# Substitutions in an antibody Fv against a Marinagarivorans OmpA-OmpF porin

The target was an OOP family OmpA-OmpF porin from Marinagarivorans, possibly a single domain of the protein. Its binding site combined helical surfaces with a short stretch of strand and several loops.

Target sequence: MNYVSINGERYEKRLLDLATTYTTGRGEGELSKKEVLSLITCAKDGMSVTEPELKTLYFIRQNFNFSRAAIELFDAQMLTL

Starting Fv: VH: DVQLQESGPSLVKPSQTLSLTCSVTGDFISLIGWSWIRKFPGNRLEYMGYVNHNNKAYYNPSLKSRISITRDTSKNQYYLDLNSVTTEDTATYYCANKGGNYWGQGTLVTVSA VL: DIVLTQSPATLSVTPGNSVSLSCRASQSVKNYLHWYQQKSHESPRLLIKYASTRNSGIPSRFRGRGRGTRFRLSINSVETEDFGMYFCQQSSGRPNTFGGGTKLEIK

The predicted pose of the binder on its target:
């Protein structure tokens, strides 16, 4: 299944699964800079980020924790999408 | 649909702990973070803090060691504890999802001797 | 803390006319600026997320624009149901903060 429904909205399962994996079982429960690069690379798996991928990246920004360096990288990348 | 309901005392004495519960019903997903926001007399809003899906909480520094936000996923409930209250903590308290799409109706809490 | 300054504090308008509300941030919030409406005795209602994206169910007469430190909310052809308080909120930096609000009232 390519999508997960949350409150009637569809999100990319691949990206949510990665973010969940990266923040589960590790000490701080935060996305690292390296893991953010991995998420963005996954979303760009080809040419351009799709609308569902962009919506899912915003969902991750909103609901997941990031280290300070990770959030700065994430926000910089989001401006180019 | 997701529905949020705040519950707890409407009157608390100074120096006591203010304890509120947010009950969530309807569609729920464990990946959503949950927030507490309060509105002071005079329409000033303050973001108090949130708890995310892995039980990590973040608090407004203005509330520092006085605040605790926790969750009980088996009951779909989120909790606010605010210690050592003063009359300056009188406000309407809201729970909301972190994205701000869903809000409780708010509960007025008055801190008075 | 990132300070959000909303202007004007009060805006009086005749229904059918259009208005524009301002929110200025003390430092860049990129596009992590959101707009809420709050009517008397109601909870805040999310109108615009990420500077320009309307929330589900929000009428097209509400439009957001801006990036960085300067943001505006436009309401075309104000309806009687639009009167109330409008707040901007940033989620770029911790703690998240709200603006002081603009009261939209009938002229």
């Amino acid at each position: 299944m390519n999508y997960v429904s949350i409150n009637g909205e569809r999100y990319e399962k691949r990206l949510l699964d990665l973010a969940t994996t990266y923040t589960t079982g590790r000490g701080e429960g935060e996305l690292s800079k390296k893991e953010v690069l991995s998420l963005i690379t996954c979303a760009k798996d080809g040419m351009s980020v799709t609308e569902p991928e962009l919506k899912t990246l915003y969902f991750i920004r909103q609901n997941f924790n990031f280290s300070r360096a990770a959030i700065e990288l994430f926000d910089a990348q989001m401006l180019t999408l | 649909d997701v529905q949020l309901q705040e519950s707890g005392p409407s009157l608390v004495k100074p120096s006591q702990t203010l304890s509120l519960t947010c009950s969530v019903t309807g569609d729920f997903i464990s990946l959503i973070g949950w927030s507490w926001i309060r509105k002071f007399p005079g329409n000033r809003l303050e973001y108090m803090g949130y708890v995310n899906h892995n039980n990590k909480a973040y608090y407004n520094p203005s509330l520092k060691s006085r605040i605790s936000i926790t969750r009980d996923t088996s009951k779909n409930q989120y909790y606010l504890d605010l210690n050592s209250v003063t009359t300056e903590d009188t406000a309407t308290y809201y729970c909301a999802n972190k994205g701000g799409n869903y809000w409780g109706q708010g509960t007025l809490v008055t801190v008075s001797a | 803390d990132i300070v959000l300054t909303q202007s004007p504090a009060t805006l009086s308008v005749t229904p059918g006319n259009s208005v524009s509300l301002s929110c200025r941030a003390s430092q860049s919030v990129k596009n992590y600026l959101h707009w809420y409406q709050q009517k008397s005795h109601e909870s805040p209602r999310l109108l615009i997320k990420y500077a320009s994206t309307r929330n589900s169910g929000i009428p097209s007469r509400f439009r957001g624009r801006g990036r960085g430190t300067r943001f505006r909310l436009s309401i075309n052809s104000v309806e009687t149901e639009d009167f109330g308080m409008y707040f901007c909120q940033q989620s770029s930096g911790r703690p998240n903060t709200f603006g002081g609000g603009t009261k939209l009232e009938i002229k």

All structures were predicted, and each effect came from comparing modelled interfaces rather than from measurement. Numbering is sequential along each chain. Binder residues are labelled VH or VL, and unlabelled residues belong to the target.

Initially, VH contacted Ile6, Asn7, Gly29, Glu30, Phe59 and the segment from Gln62 to Asn65, while VL met Tyr58, Arg61, Gln62, Asp75 and Leu79. Each mutant was built from, and compared with, the best design so far, called the template.

## VH I29S + VH G99E

Predicted affinity rose with VH I29S + VH G99E, and this mutant became the template. In CDR-H3, VH Glu99 packed against Phe59 and Gln62, where glycine had offered only a backbone hydrogen bond to Gln62. In CDR-H1, VH Ser29 kept the contact with Ile6. Gln62 also switched hydrogen-bond partners, from VL Tyr50 to VL Ser91. The added packing plausibly helped, although neither substitution was tested alone.

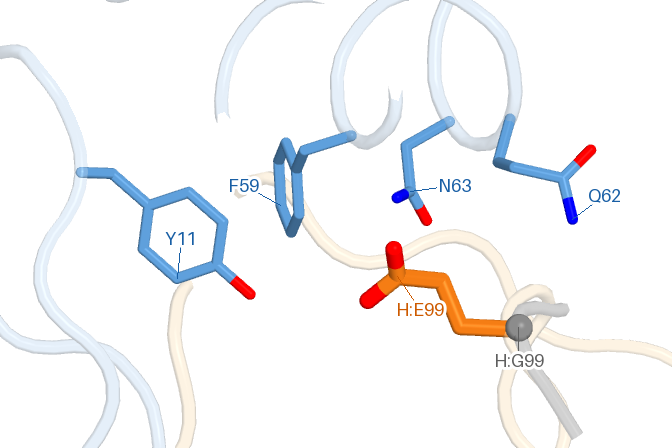
VH G99E is shown with the old residue in gray, the new in orange, and target Tyr11, Phe59, Gln62 and Asn63 in blue. In every panel, a dashed line is a polar contact in that particular model; the text follows the consensus of the predictions, so the two can differ.

## VL Y50S

VL Y50S lowered predicted affinity and was discarded. The CDR-L2 tyrosine had rested against Tyr58 and Gln62, whereas serine made no lasting contact, probably because it was too short. A new hydrogen bond from VH His53 to Thr23 did not compensate.

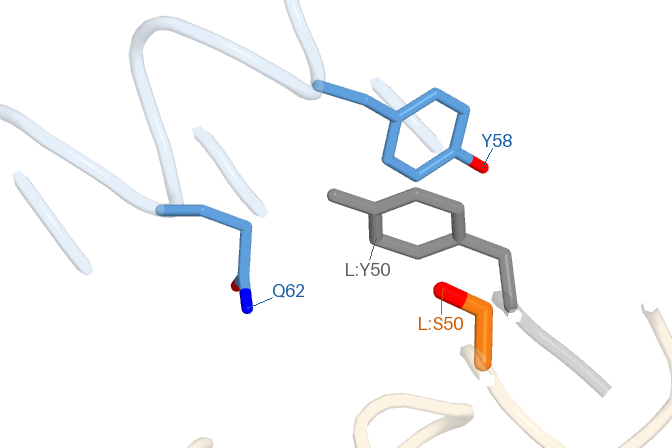
VL Y50S is shown with target Tyr58 and Gln62.

## VH G33D + VL Y32K

Computed binding went down sharply with VH G33D + VL Y32K, so the template stood. The backbone of VH Gly33 in CDR-H1 had hydrogen-bonded to Asn63. In CDR-L1, VL Tyr32 had packed against Tyr58, Arg61 and Asp75 and hydrogen-bonded to the aspartate. Losing this ring may have been costly, but the mutant could not be placed reliably, and either substitution could have been responsible.

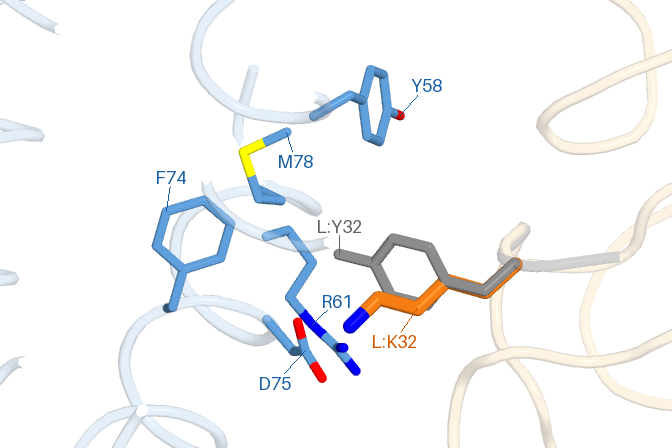
VL Y32K is overlaid on the template's pose, near target Tyr58, Arg61 and Asp75.

## VH G33H + VL N31W

VH G33H + VL N31W was predicted to be severely damaging and was rejected. Bulky rings replaced both the glycine bonded to Asn63 and a CDR-L1 asparagine that had hydrogen-bonded to Tyr58. Crowding or a lost bond might explain the result, but the modelled complex was too uncertain to tell.

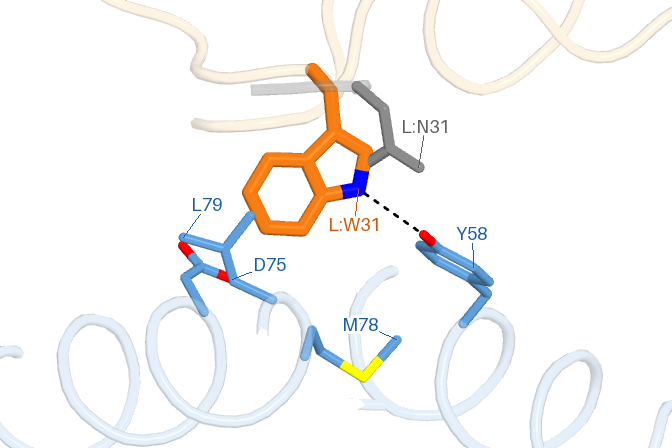
VL N31W is shown with target Tyr58, Asp75, Met78 and Leu79.

## VH D27S + VL Y50R

Predicted affinity was essentially unchanged by VH D27S + VL Y50R, and the template was retained. In CDR-H1, VH Ser27 formed a backbone hydrogen bond to Asn7, which the aspartate had only grazed. VL Arg50 lost the contact with Gln62 but still lay against Tyr58, and VH Lys98 gained a backbone hydrogen bond to Gln62. Comparison with VL Y50S suggested that a long side chain could partly replace the ring.

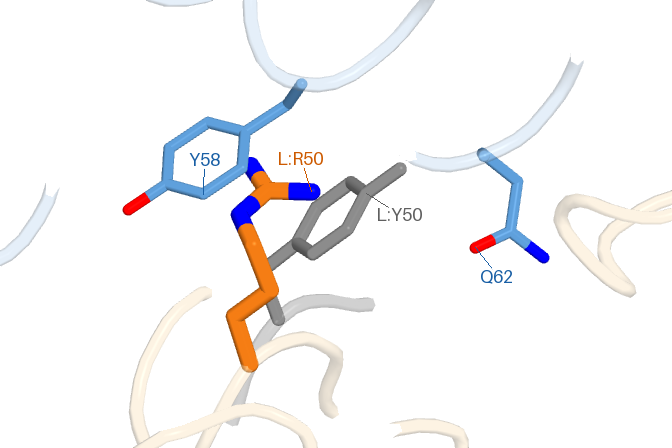
VL Y50R is shown with target Tyr58 and Gln62.

## VH I32V

VH I32V was expected to enhance affinity and was carried forward. Valine, one carbon smaller than isoleucine, preserved the hydrophobic contact between CDR-H1 and Phe59. Elsewhere, VH Lys56 gained a salt bridge to Glu28. The local contact did not explain the gain, though the smaller residue may have let the loops settle differently.

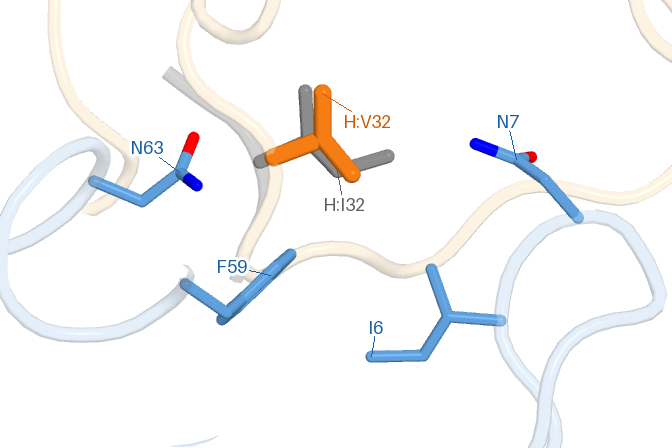
VH I32V is shown with target Ile6, Asn7, Phe59 and Asn63.

## VH N52L + VL N31S

With VH N52L + VL N31S, predicted affinity fell steeply, and the pair was dropped. VH Asn52 in CDR-H2 had hydrogen-bonded to Asn65, and VL Asn31 to Tyr58. A leucine side chain cannot form such bonds, and serine has less reach, so both may have been lost. No dependable binding orientation emerged to confirm this.

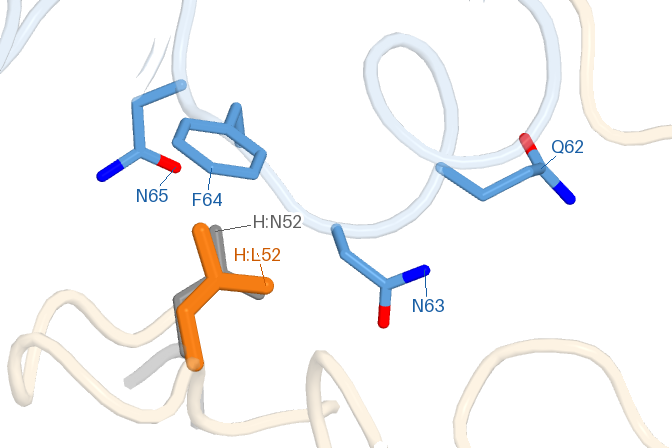
VH N52L is overlaid on the template's pose, beside target Gln62 through Asn65.

## VH F28L + VH Y50L

Predicted affinity was much lower for VH F28L + VH Y50L, which was also rejected. VH Phe28 in CDR-H1 had only brushed Asn7, as had VH Tyr50 in CDR-H2 with Asn65, and the mutant's placement was uncertain. Such marginal contacts did not explain the loss. One or both rings may instead have supported the antibody's own loops.

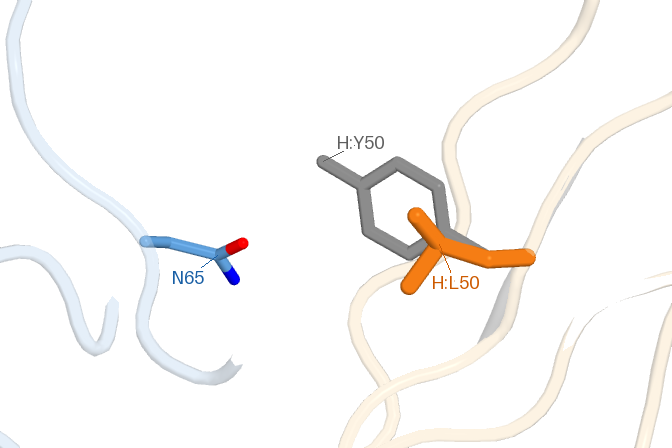
VH Y50L is overlaid on the template's pose, near target Asn65.

## VH K56T

VH K56T was expected to reduce affinity and was not kept. Threonine maintained this CDR-H2 position's contact with Asn65 but lost the salt bridge to Glu28. Lysine's length and positive charge probably suited the acidic target loop better.

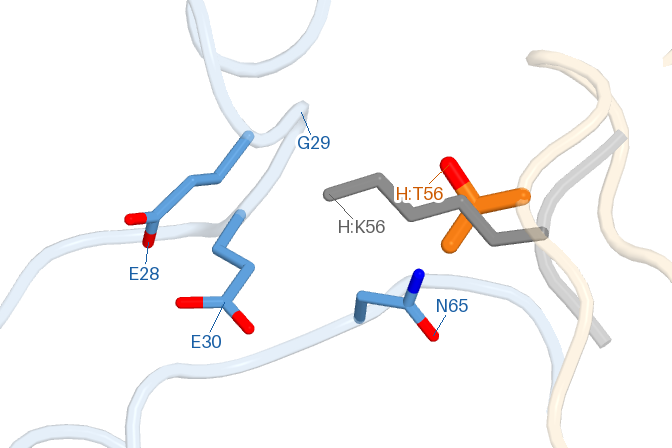
VH K56T is shown with target Glu28, Gly29, Glu30 and Asn65.

## VH Y50N + VH Y102V

Computed binding went down with VH Y50N + VH Y102V, leaving the template in place. VH Asn50 made no persistent contact, and VH Val102 in CDR-H3 scarcely reached Asn7, against which tyrosine had packed. Contacts of VH Val2 with Asn7 and VH Glu99 with Gln62 also disappeared, suggesting that the smaller side chains loosened the surrounding interface.

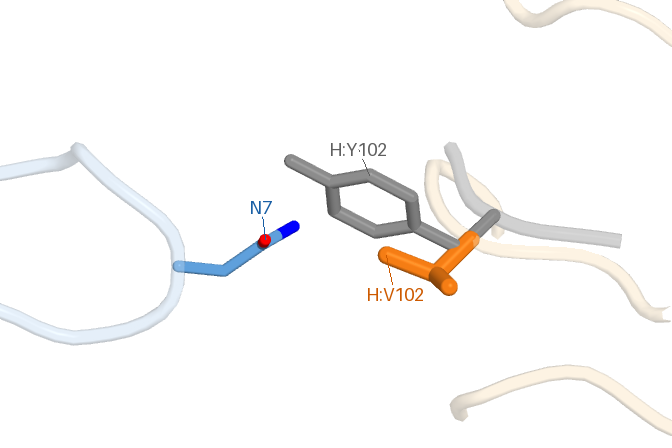
VH Y102V is shown with target Asn7.

## VH N54Q + VH K98R

VH N54Q + VH K98R was predicted to be advantageous and gave the new template. In CDR-H2, VH Gln54 hydrogen-bonded to the backbone of Thr23, whereas asparagine had bonded to that of Gly29. In CDR-H3, VH Arg98 kept lysine's packing against Gln62 and added a hydrogen bond to its backbone and a contact with Asn63. VH Glu99 also gained a hydrogen bond to Asn63. Together, these changes apparently outweighed the loss of the salt bridge from VH Lys56 to Glu28.

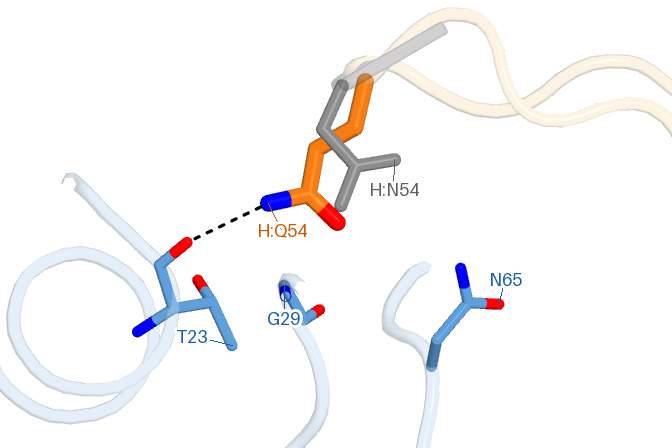
VH N54Q is shown with target Thr23, Gly29 and Asn65.

## VH F28T + VH G33A

VH F28T + VH G33A was predicted to be tolerated, but offered no clear gain and was not adopted. VH Thr28 hydrogen-bonded to Asn7, while VH Ala33 kept the backbone bond to Asn63 and added packing there. VH Gln54 gained packing against Thr23, but VH His53 lost its bond to the Asn63 backbone, perhaps offsetting the additions. A ring at VH position 28 thus appeared dispensable.

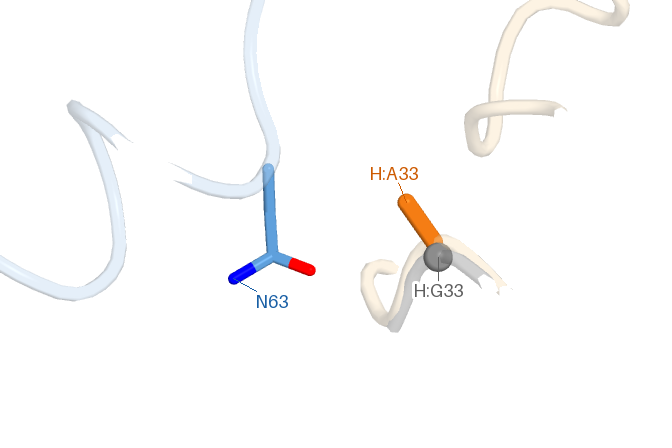
VH G33A is shown with target Asn63.

## VL N96F

Predicted affinity fell with VL N96F, and the asparagine was retained. Neither side chain at this CDR-L3 position contacted the target consistently. Nevertheless, Gln62 lost its packing with VH Glu99 and its hydrogen bond with VL Ser91, suggesting that the larger ring disturbed neighbouring binder residues.

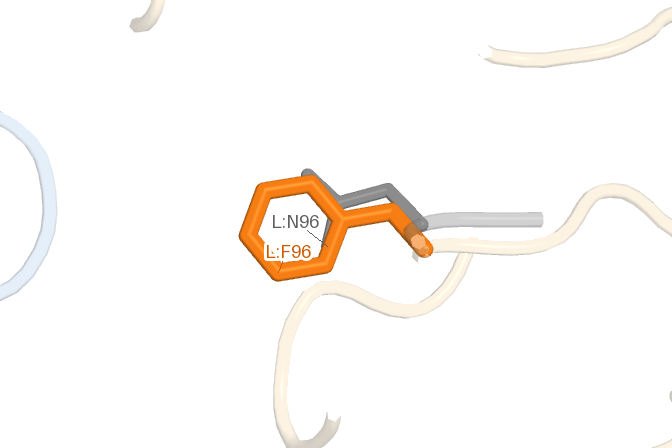
VL N96F is shown with no target residue close enough to be drawn.

## VH G33R + VH N52V

VH G33R + VH N52V was predicted to be damaging and was set aside. VH Arg33 kept the backbone bond to Asn63 and packed against it, so a large residue could be accommodated. VH Val52 touched Asn65 without the former hydrogen bond. VH His53 exchanged its bond to the Asn63 backbone for one to Thr23, and packing was lost between VH Arg98 and Asn63 and between VL Arg67 and Leu79. Disruption of the polar network was a plausible cause.

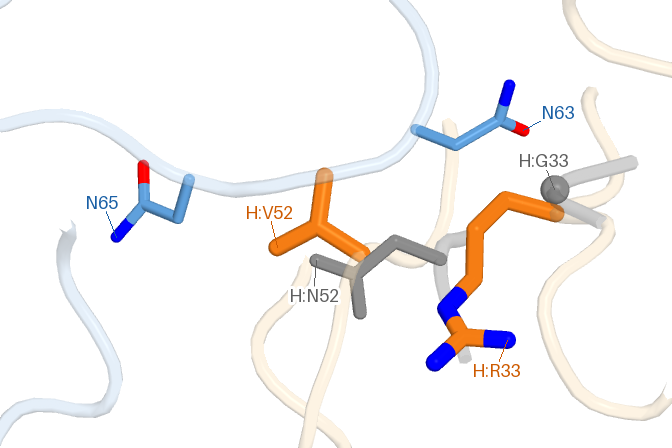
VH G33R + VH N52V is shown with target Asn63 and Asn65.

## VL Y32W

For VL Y32W, predicted affinity was lower, so tyrosine stayed. Tryptophan preserved the packing against Tyr58, Arg61 and Asp75 and the bond to Asp75, and also reached Gln62. However, Gln62 switched its hydrogen bond from VL Ser91 back to VL Tyr50, and VH Leu31 lost contact with Leu16. The larger ring may have shifted the overall fit.

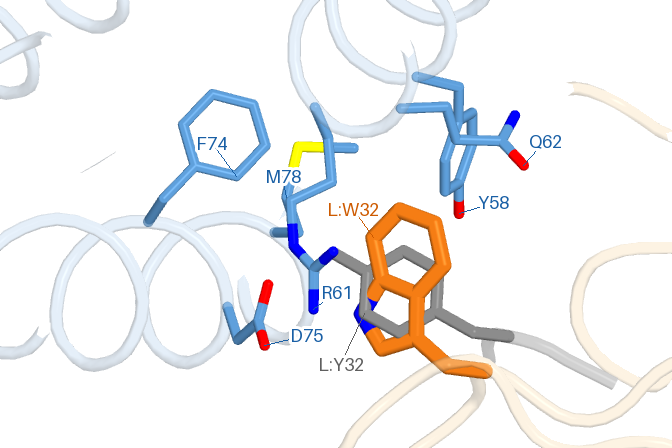
VL Y32W is shown with target Tyr58, Arg61, Gln62 and Asp75.

## VH D27M + VH S29Y

Computed binding stayed about level with VH D27M + VH S29Y, and neither substitution was kept. VH Met27 only grazed Asn7, losing the backbone hydrogen bond that aspartate made in this template. VH Tyr29 packed against Ile6 as serine had, while VH Glu99 lost its packing with Gln62. This part of CDR-H1 seemed to accept varied side chains.

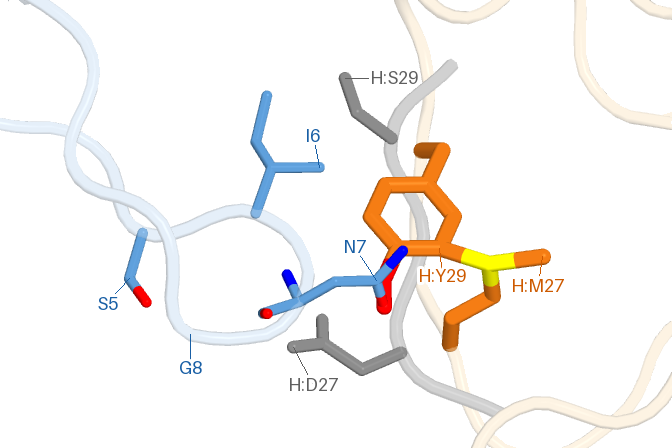
VH D27M + VH S29Y is shown with target Ser5, Ile6, Asn7 and Gly8.

## VH I29S + I32V + N54Q + K98R + G99E

The best design carried these five VH substitutions and an unchanged VL. Its predicted affinity was far higher than that of the starting Fv, and its interface was modelled with confidence.

Final Fv: VH: DVQLQESGPSLVKPSQTLSLTCSVTGDFSSLVGWSWIRKFPGNRLEYMGYVNHQNKAYYNPSLKSRISITRDTSKNQYYLDLNSVTTEDTATYYCANREGNYWGQGTLVTVSA VL: DIVLTQSPATLSVTPGNSVSLSCRASQSVKNYLHWYQQKSHESPRLLIKYASTRNSGIPSRFRGRGRGTRFRLSINSVETEDFGMYFCQQSSGRPNTFGGGTKLEIK

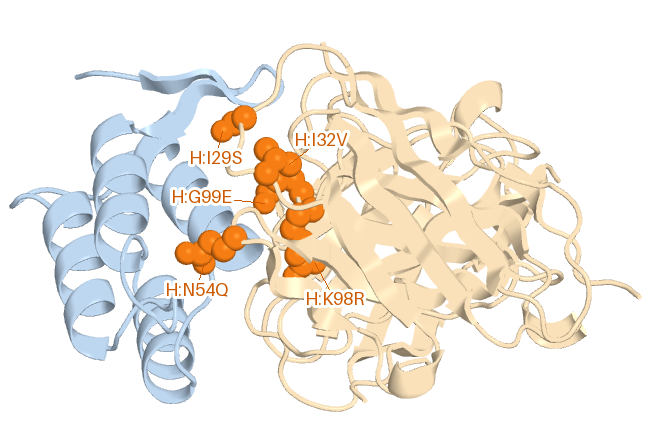
The final complex is shown with the target in pale blue, the binder in pale orange and the substituted side chains as orange spheres.

## What the predictions favored

The predictions favored a polar network along Gln62 to Asn65, flanked by packing against Tyr58 and Phe59. The long side chains of VH Arg98 and VH Glu99 both packed and hydrogen-bonded there, supported by bonds from VH Asn52, VH His53, VL Ser91 and the backbone of VH position 33, where glycine or alanine served. VH Gln54 reached the Thr23 backbone, and lysine was preferred to threonine at VH position 56.

Phe59 was suited by aliphatic partners, VH Leu31 and the compact VH Val32. The surface around Tyr58 and Asp75 favored tyrosine at VL position 32, even over tryptophan, and a side chain at VL position 50 long enough to reach Tyr58. VL Lys30 supplied a salt bridge to Asp75.

VH positions 27 to 29 appeared comparatively permissive. The predictions argued against phenylalanine at VL position 96 and, on the evidence of paired substitutions only, against hydrophobic replacements for VH Asn52 or the removal of VH Tyr50, VH Tyr102 or VL Asn31.